# Designing a nanobody against TusB

The target was sulfurtransferase complex subunit TusB from Alteromonadaceae.

Target sequence: MIIFITTSKSNDVQQRYLRNAETLNIPVILRGNGVYQYSELQNGDFPLYVLADDAVCRGVNCDESDLISHIDVIRFTQQYGKWIVL

Starting nanobody, numbered sequentially along the chain: EVQLVESGGGLVQPGGSLRLSCAASDYISNLVFTGWYRQAPGKGREFVAAIYLSGSTLYADSVKGRFTISRDNSKNTVYLQMNSLRAEDTAVYYCAARGFSSAVRLYWGQGTQVTVSS

Predicted structure:
Amino acid sequence: MIIFITTSKSNDVQQRYLRNAETLNIPVILRGNGVYQYSELQNGDFPLYVLADDAVCRGVNCDESDLISHIDVIRFTQQYGKWIVL
Amino acid sequence: EVQLVESGGGLVQPGGSLRLSCAASDYISNLVFTGWYRQAPGKGREFVAAIYLSGSTLYADSVKGRFTISRDNSKNTVYLQMNSLRAEDTAVYYCAARGFSSAVRLYWGQGTQVTVSS
């Protein structure tokens, strides 16, 4: 399972899924406006990735090792086969 | 788990060149990120260069135009070509890598010493 976060501000549903991601090591991918949550989420205990194009176009600076491309997102969806968009 | 082994470090004069290698135990085509970091004595690790699965590259400002990262999938190896070396480039250089779903943020090699001295 993959968790996509697409909104600029967190909500209770997202926080519940992030607690599960911490426990179950579920990949969390920030894309679209979700990249604005990077500074708050970067120290979380779950696998966190940021779609680089979305971060660049919004002026969000990310640790180099957290960046992924659209090709990488396709590889994630092939690997896991299941995701939720929040 | 990914094991990473660096080689190619050594002593070089200012203005010289050196090529570092990082051999990976897993196919580098399965790594989202492969990069180089360095640590000078008494300092923290700093980013140097990276190559992503897409083939895109990223460099620290301090090394742009002097260092080139590349990969050879047939040898399962990532390279750092370092040109126009300066005393400030003296450090232990670490290879680091990241997969798709690893709980571990980065896998690290053991490091290779680069010394630039006149």

All structures and binding outcomes here were computed predictions, and none was measured experimentally.

## The CDR2 and CDR1 loops

In the first trial, Y52F and S54K together were expected to weaken the complex greatly. The binder's Y52 had hydrogen-bonded to the backbone of target E64 and rested against L67, while its S54 touched target I71. The variant could not be placed reliably. Either the missing hydroxyl or the long, charged lysine might have been responsible.

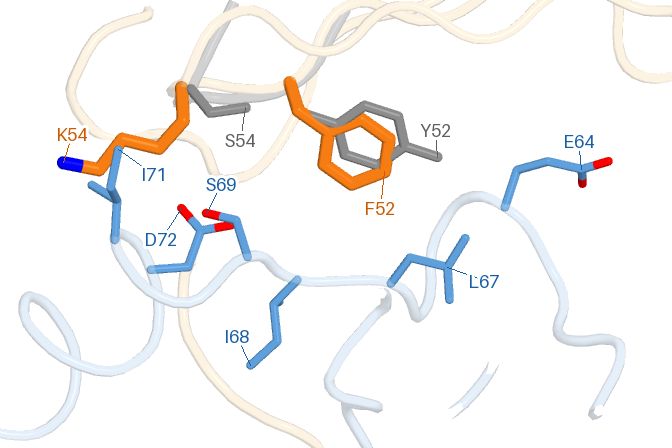
Y52F and S54K overlaid on the earlier pose near target E64, L67 and I71, with old side chains gray, new ones orange and target residues blue. Each close-up shows one of several predicted models, with close polar atoms joined by dashes; a bond that most other predictions lack is treated as absent in the text.

With N30L installed, the nanobody was predicted to be a far superior binder, and it became the incumbent. Neither residue at this CDR1 position made steady contact with the target. Elsewhere, binder L53 gained target F76, and binder F100 exchanged target R75 for I2 and P27. The leucine may have acted indirectly, helping the loops settle onto a hydrophobic surface.

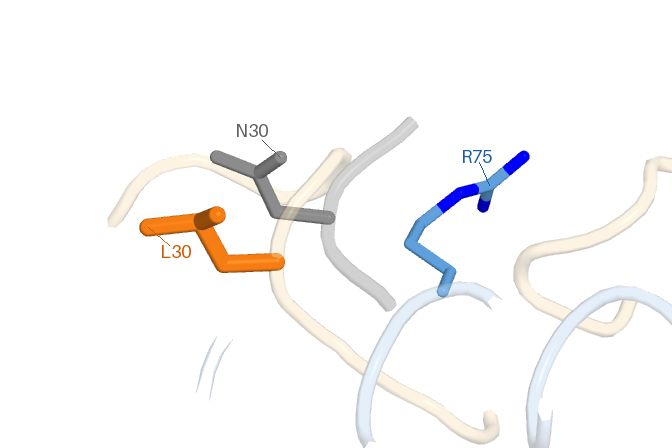
N30L, shown with target R75.

Recognition of the target was predicted to deteriorate when L53V was made. Valine touched the same target residues as leucine, D72, R75 and F76, and binder S54 even gained a hydrogen bond to D72. The contacts did not explain the loss.

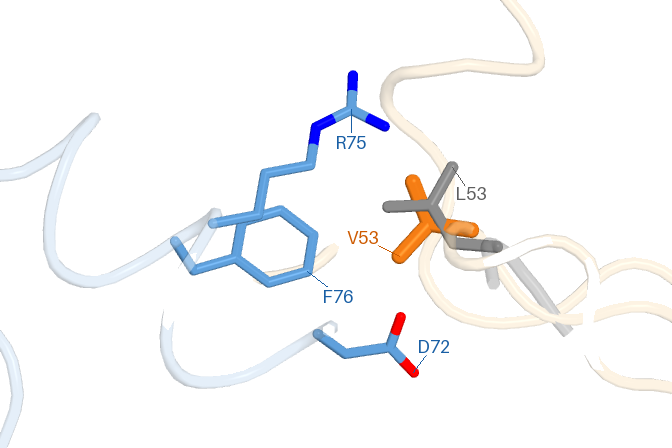
L53V beside target D72, R75 and F76.

L53Q was evaluated next, and the computed effect on binding was unfavorable. Glutamine kept target R75 but lost D72 and F76, while binder V32 and F100 both lost target I68. A polar amide probably suited the aromatic face of F76 less well than leucine did.

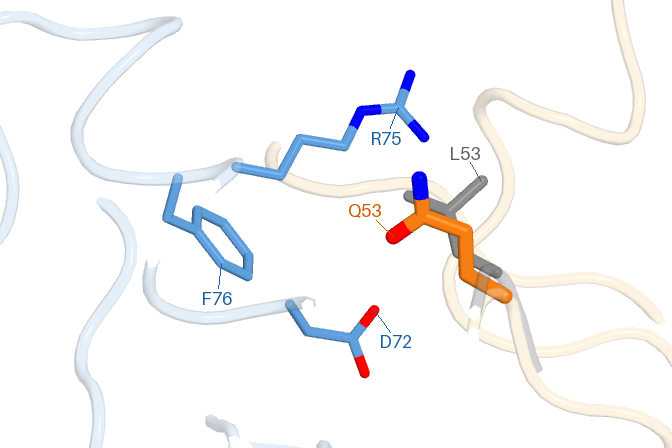
L53Q beside target D72, R75 and F76.

## CDR3 and the neighboring loops

In the model, L30S, T34M, S101L and L106A together appeared to leave the nanobody worse at binding. At binder position 101, leucine replaced the serine's hydrogen bond to target Y80 with nonpolar contact and formed a backbone hydrogen bond to N25. Binder A106 no longer reached target S65, and positions 30 and 34 still had no steady contact. Reduced hydrophobicity at position 30 might have contributed, but no single change could be blamed.

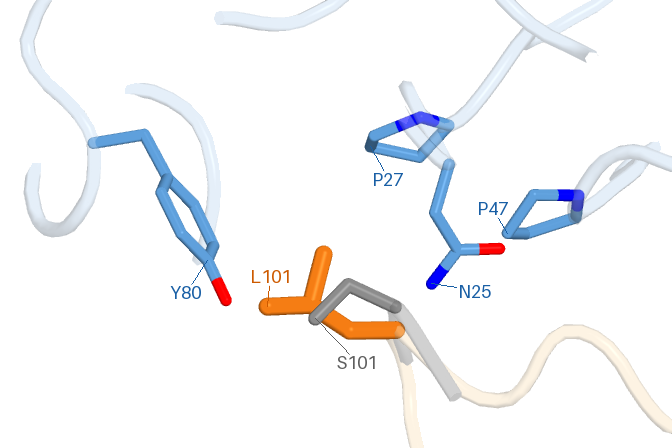
S101L among target N25, P27, P47 and Y80.

Versus the incumbent, a variant with Y52Q, G99S, F100A and S101T was predicted to bind far worse. Binder F100 had nestled among target I2, P27, I29, Y49, I68, F76 and Y80, whereas alanine reached only F76. The binder also lost its hydrogen bonds to target Y49 from positions 99 and 100, and to Y80 from position 101. Its Q52 bonded to the backbone of target L67 instead of E64. Emptying the hydrophobic pocket was a plausible cause, though the changes were inseparable.

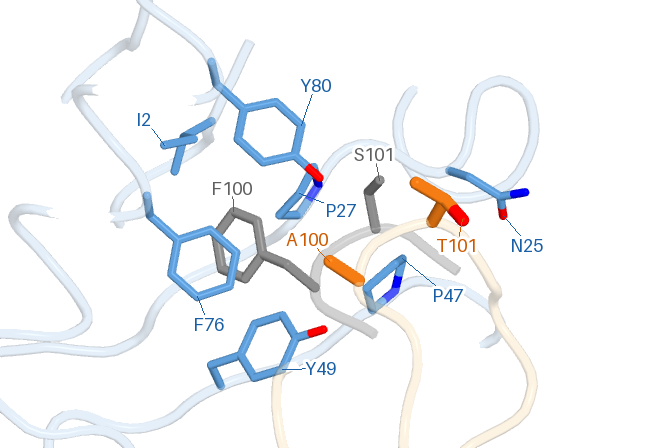
F100A and S101T with target I2, P27, Y49, F76 and Y80.

The pair Y52Q and R98Q was expected to weaken the complex severely. Binder R98 had formed a salt bridge with target D66 and hydrogen bonds to Y49 and the backbones of L48 and S65. Glutamine lacks the charge and reach of arginine, and the tyrosine at binder position 52 was gone too. No dependable binding arrangement emerged.

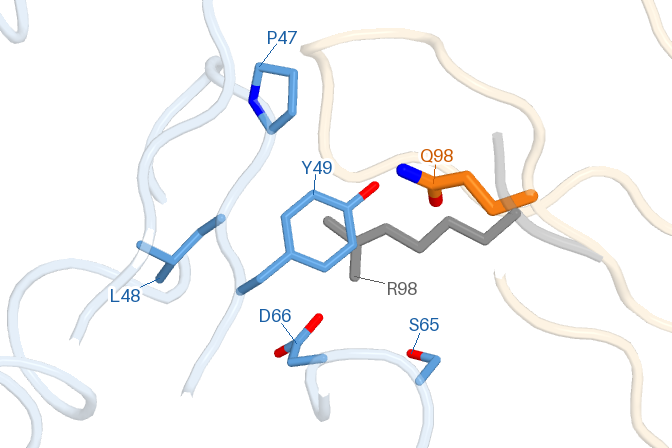
R98Q overlaid on the earlier pose near target L48, Y49, S65 and D66.

With R98P and F100L installed, the nanobody was predicted to be a far inferior binder. Its position on the target became uncertain. Proline could supply none of the arginine's hydrogen bonds and might have distorted CDR3, while leucine offered less surface for the pocket beside target F76.

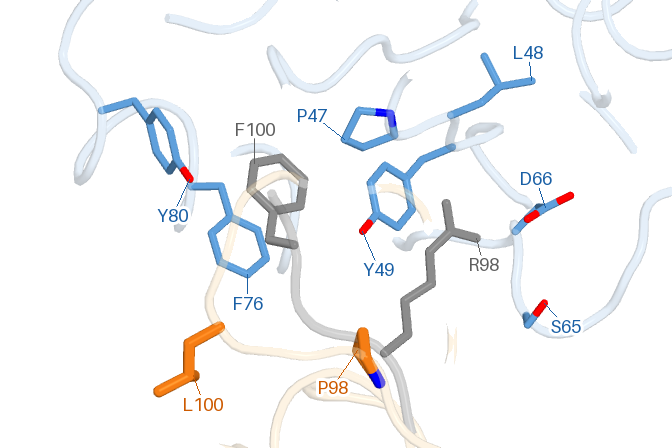
R98P and F100L overlaid on the earlier pose near target Y49, D66, F76 and Y80.

## Around target E64, D72 and F76

Modelled recognition deteriorated sharply when L58G was made. Binder L58 had lain against target E64, and glycine left no steady contact there. Binder V32 also lost target I68, L53 lost F76, and R98 lost its hydrogen bond to Y49. These scattered losses suggested that the leucine helped seat the whole nanobody, although glycine's flexibility could also have mattered.

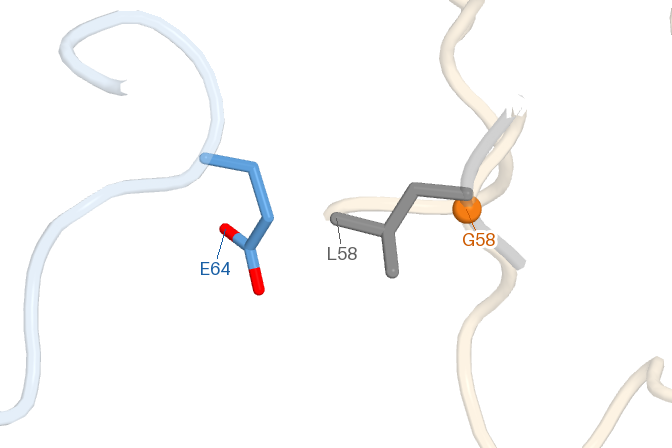
L58G beside target E64.

L53M and G99D were evaluated together, and their predicted effect on binding was favorable, so both passed into the new incumbent. Binder M53 kept target F76 but dropped D72 and R75, while D99 preserved the glycine's backbone hydrogen bond to target Y49. Methionine may have adapted well to the aromatic ring, or aspartate may have restrained CDR3. The contacts alone did not account for the gain.

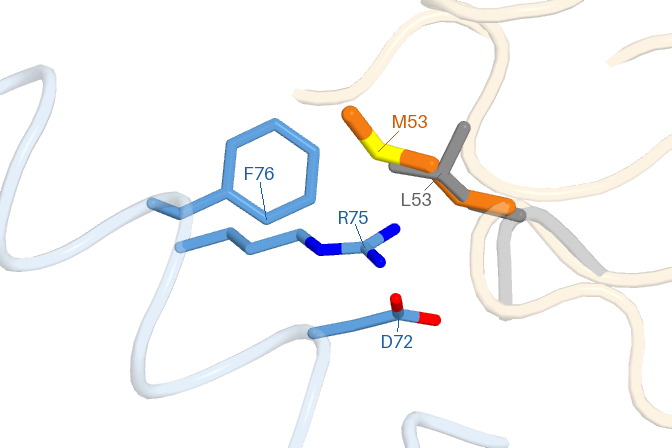
L53M beside target D72, R75 and F76.

In the model, S54R appeared to leave the nanobody much worse at binding. Binder S54 had made a backbone hydrogen bond to target D72, but the arginine variant found no convincing placement. Despite the nearby acid, crowding or repulsion from target R75 may have excluded a long, positive side chain. That reading also fitted the earlier variant containing S54K.

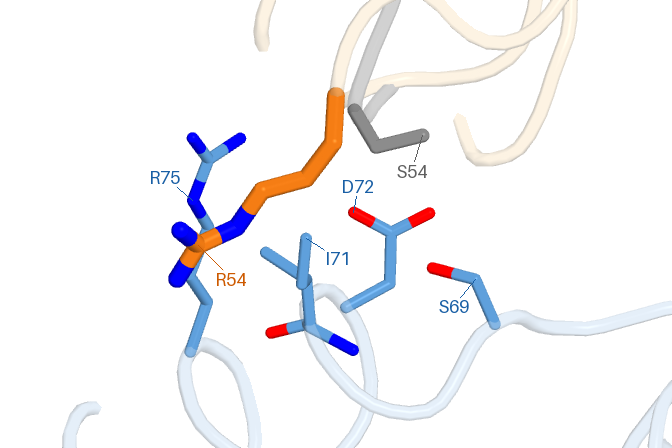
S54R overlaid on the earlier pose near target I71, D72 and R75.

## Around target Y49 and the adjoining loops

Versus the incumbent, R98Y was predicted to bind far worse. No reliable complex was obtained, and this time position 98 had changed alone. A rigid, neutral ring presumably could not reproduce the arginine's salt bridge to target D66 or its bonds to the backbones of L48 and S65.

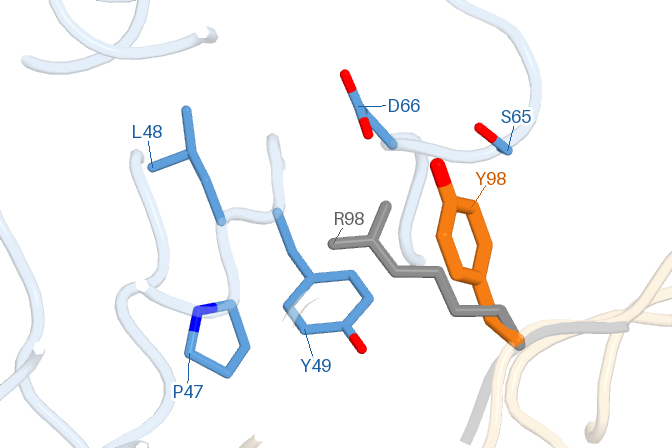
R98Y overlaid on the earlier pose near target L48, Y49, S65 and D66.

F100V was expected to weaken the complex substantially. Valine retained the backbone hydrogen bond to target Y49 and still touched F76 and Y80, but it lost I2, P27, I29 and I68. Binder S101 also lost its bond to target Y80. Hydrophobicity alone seemed insufficient, as the pocket apparently needed phenylalanine's size and shape.

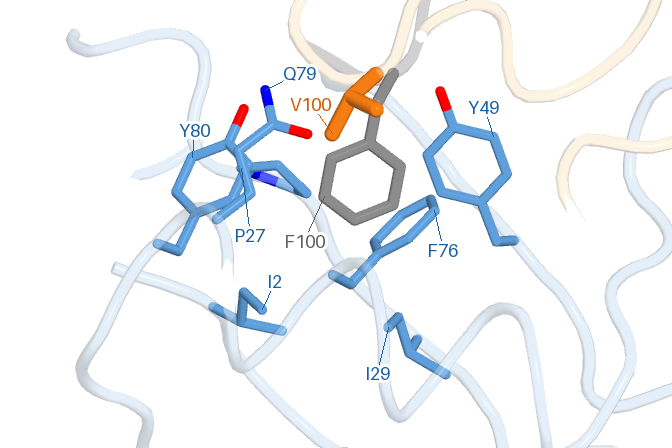
F100V among target I2, P27, I29, Y49, F76 and Y80.

With V32F and F100Y installed, the nanobody was predicted to be an inferior binder. Binder F32 kept the valine's contacts with target Y49 and I68 but lost F76. Binder Y100 gave up most of the pocket, hydrogen-bonding to target D72 and lying against R75 and F76. Its hydroxyl may have favored a more polar setting, or the enlarged residue 32 may have displaced it.

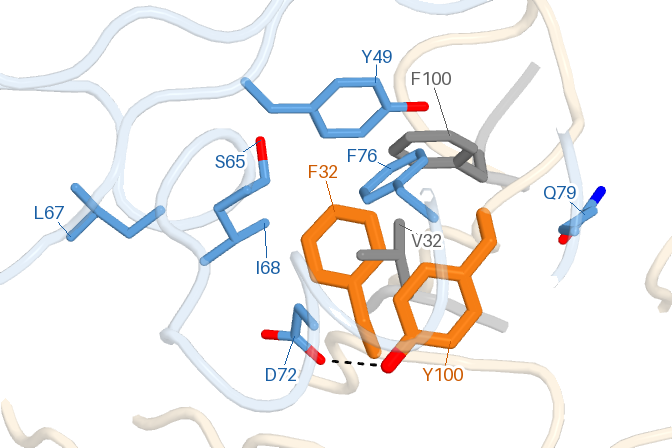
V32F and F100Y with target Y49, I68, D72 and F76.

Predicted recognition deteriorated greatly when Y52R was made. Arginine still touched target L67, but bonded to the backbone of that residue instead of E64. Binder V32 and F100 both lost target I68. Every replacement of Y52 had occurred in a much poorer variant, suggesting that its ring and hydroxyl together helped position CDR2, although only this trial isolated the site.

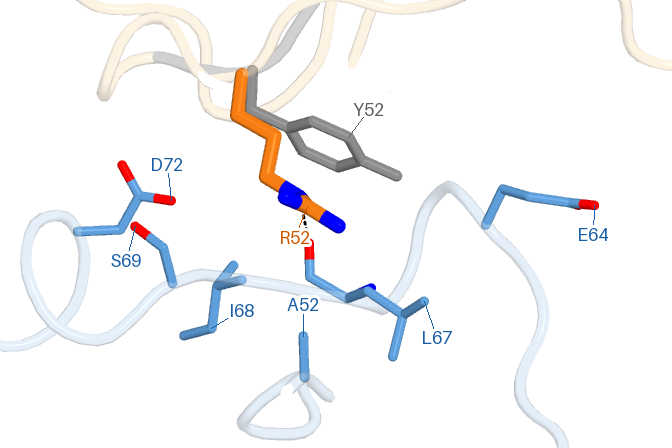
Y52R near target E64, L67 and I68.

R98D, F100I, S101L and R105K were evaluated together, and the computed effect on binding was strongly unfavorable. The model could not settle on a complex. Binder R98 and R105 had both formed salt bridges with target D66, which aspartate at position 98 would probably repel. The binder also gave up its aromatic ring at 100 and the serine that bonded to target Y80, so several causes were possible.

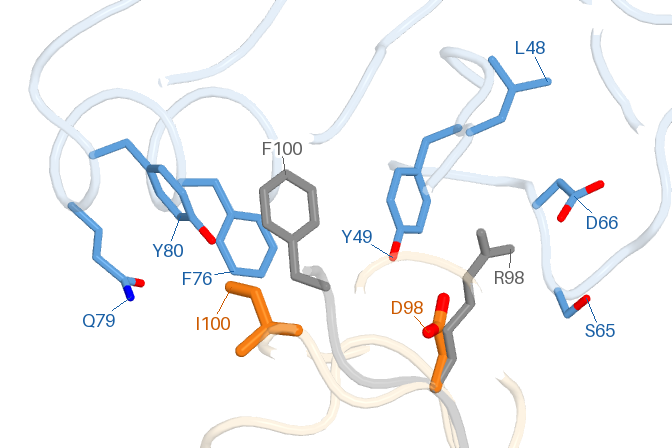
R98D and F100I overlaid on the earlier pose near target Y49, D66, F76 and Y80.

In the model, S56D, S102Q, V104P and L106A together appeared to leave the nanobody better at binding, and all were retained. Binder P104 lay against target D45, F46 and P47, where valine had made no steady contact, and Q102 formed a backbone hydrogen bond to target N25. Binder D56 made no lasting contact. A106 lost target S65, but framework Y37 gained hydrogen bonds to target D63 and the S65 backbone. Binder R105 switched its salt bridge from target D66 to D45. Proline may have shaped CDR3 to fit this loop, but no change could be credited alone.

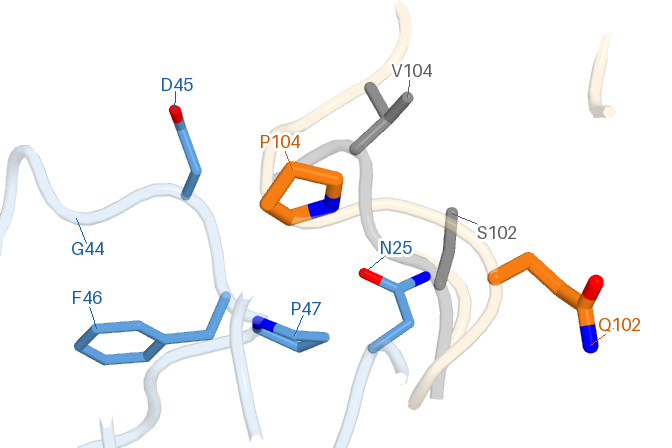
V104P and S102Q near target N25, D45, F46 and P47, with the old binder overlaid on the new pose.

## The resulting complex

The best design carried N30L, L53M, S56D, G99D, S102Q, V104P and L106A. It was predicted to bind far better than the starting nanobody, with a confidently modelled interface.

Final sequence: EVQLVESGGGLVQPGGSLRLSCAASDYISLLVFTGWYRQAPGKGREFVAAIYMSGDTLYADSVKGRFTISRDNSKNTVYLQMNSLRAEDTAVYYCAARDFSQAPRAYWGQGTQVTVSS

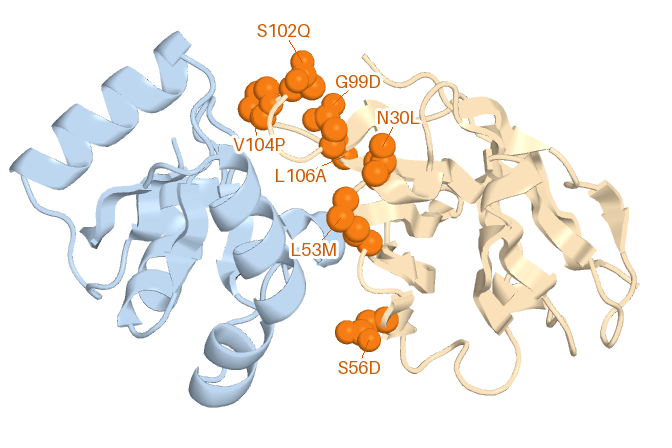
The final complex, with the target pale blue, the binder pale orange and side chains that differ from the start as orange spheres.

## What TusB wants from a binder

The predictions favored two CDR3 anchors: arginine at 98, pairing with target D66 and nearby backbone, and phenylalanine at 100, filling the hydrophobic pocket around target Y49, F76 and Y80. In CDR2, they favored tyrosine at 52 and leucine at 58 against target E64, leucine or methionine at 53 against F76, and a small serine at 54. Leucine at binder position 30 helped without steady target contact. Proline at 104 and glutamine at 102 extended the interface, but were supported only as part of a combination.

The predictions argued against replacing R98 or Y52, shrinking F100, stripping the side chain from L58, placing valine or glutamine at 53, or putting a long, positive side chain at 54.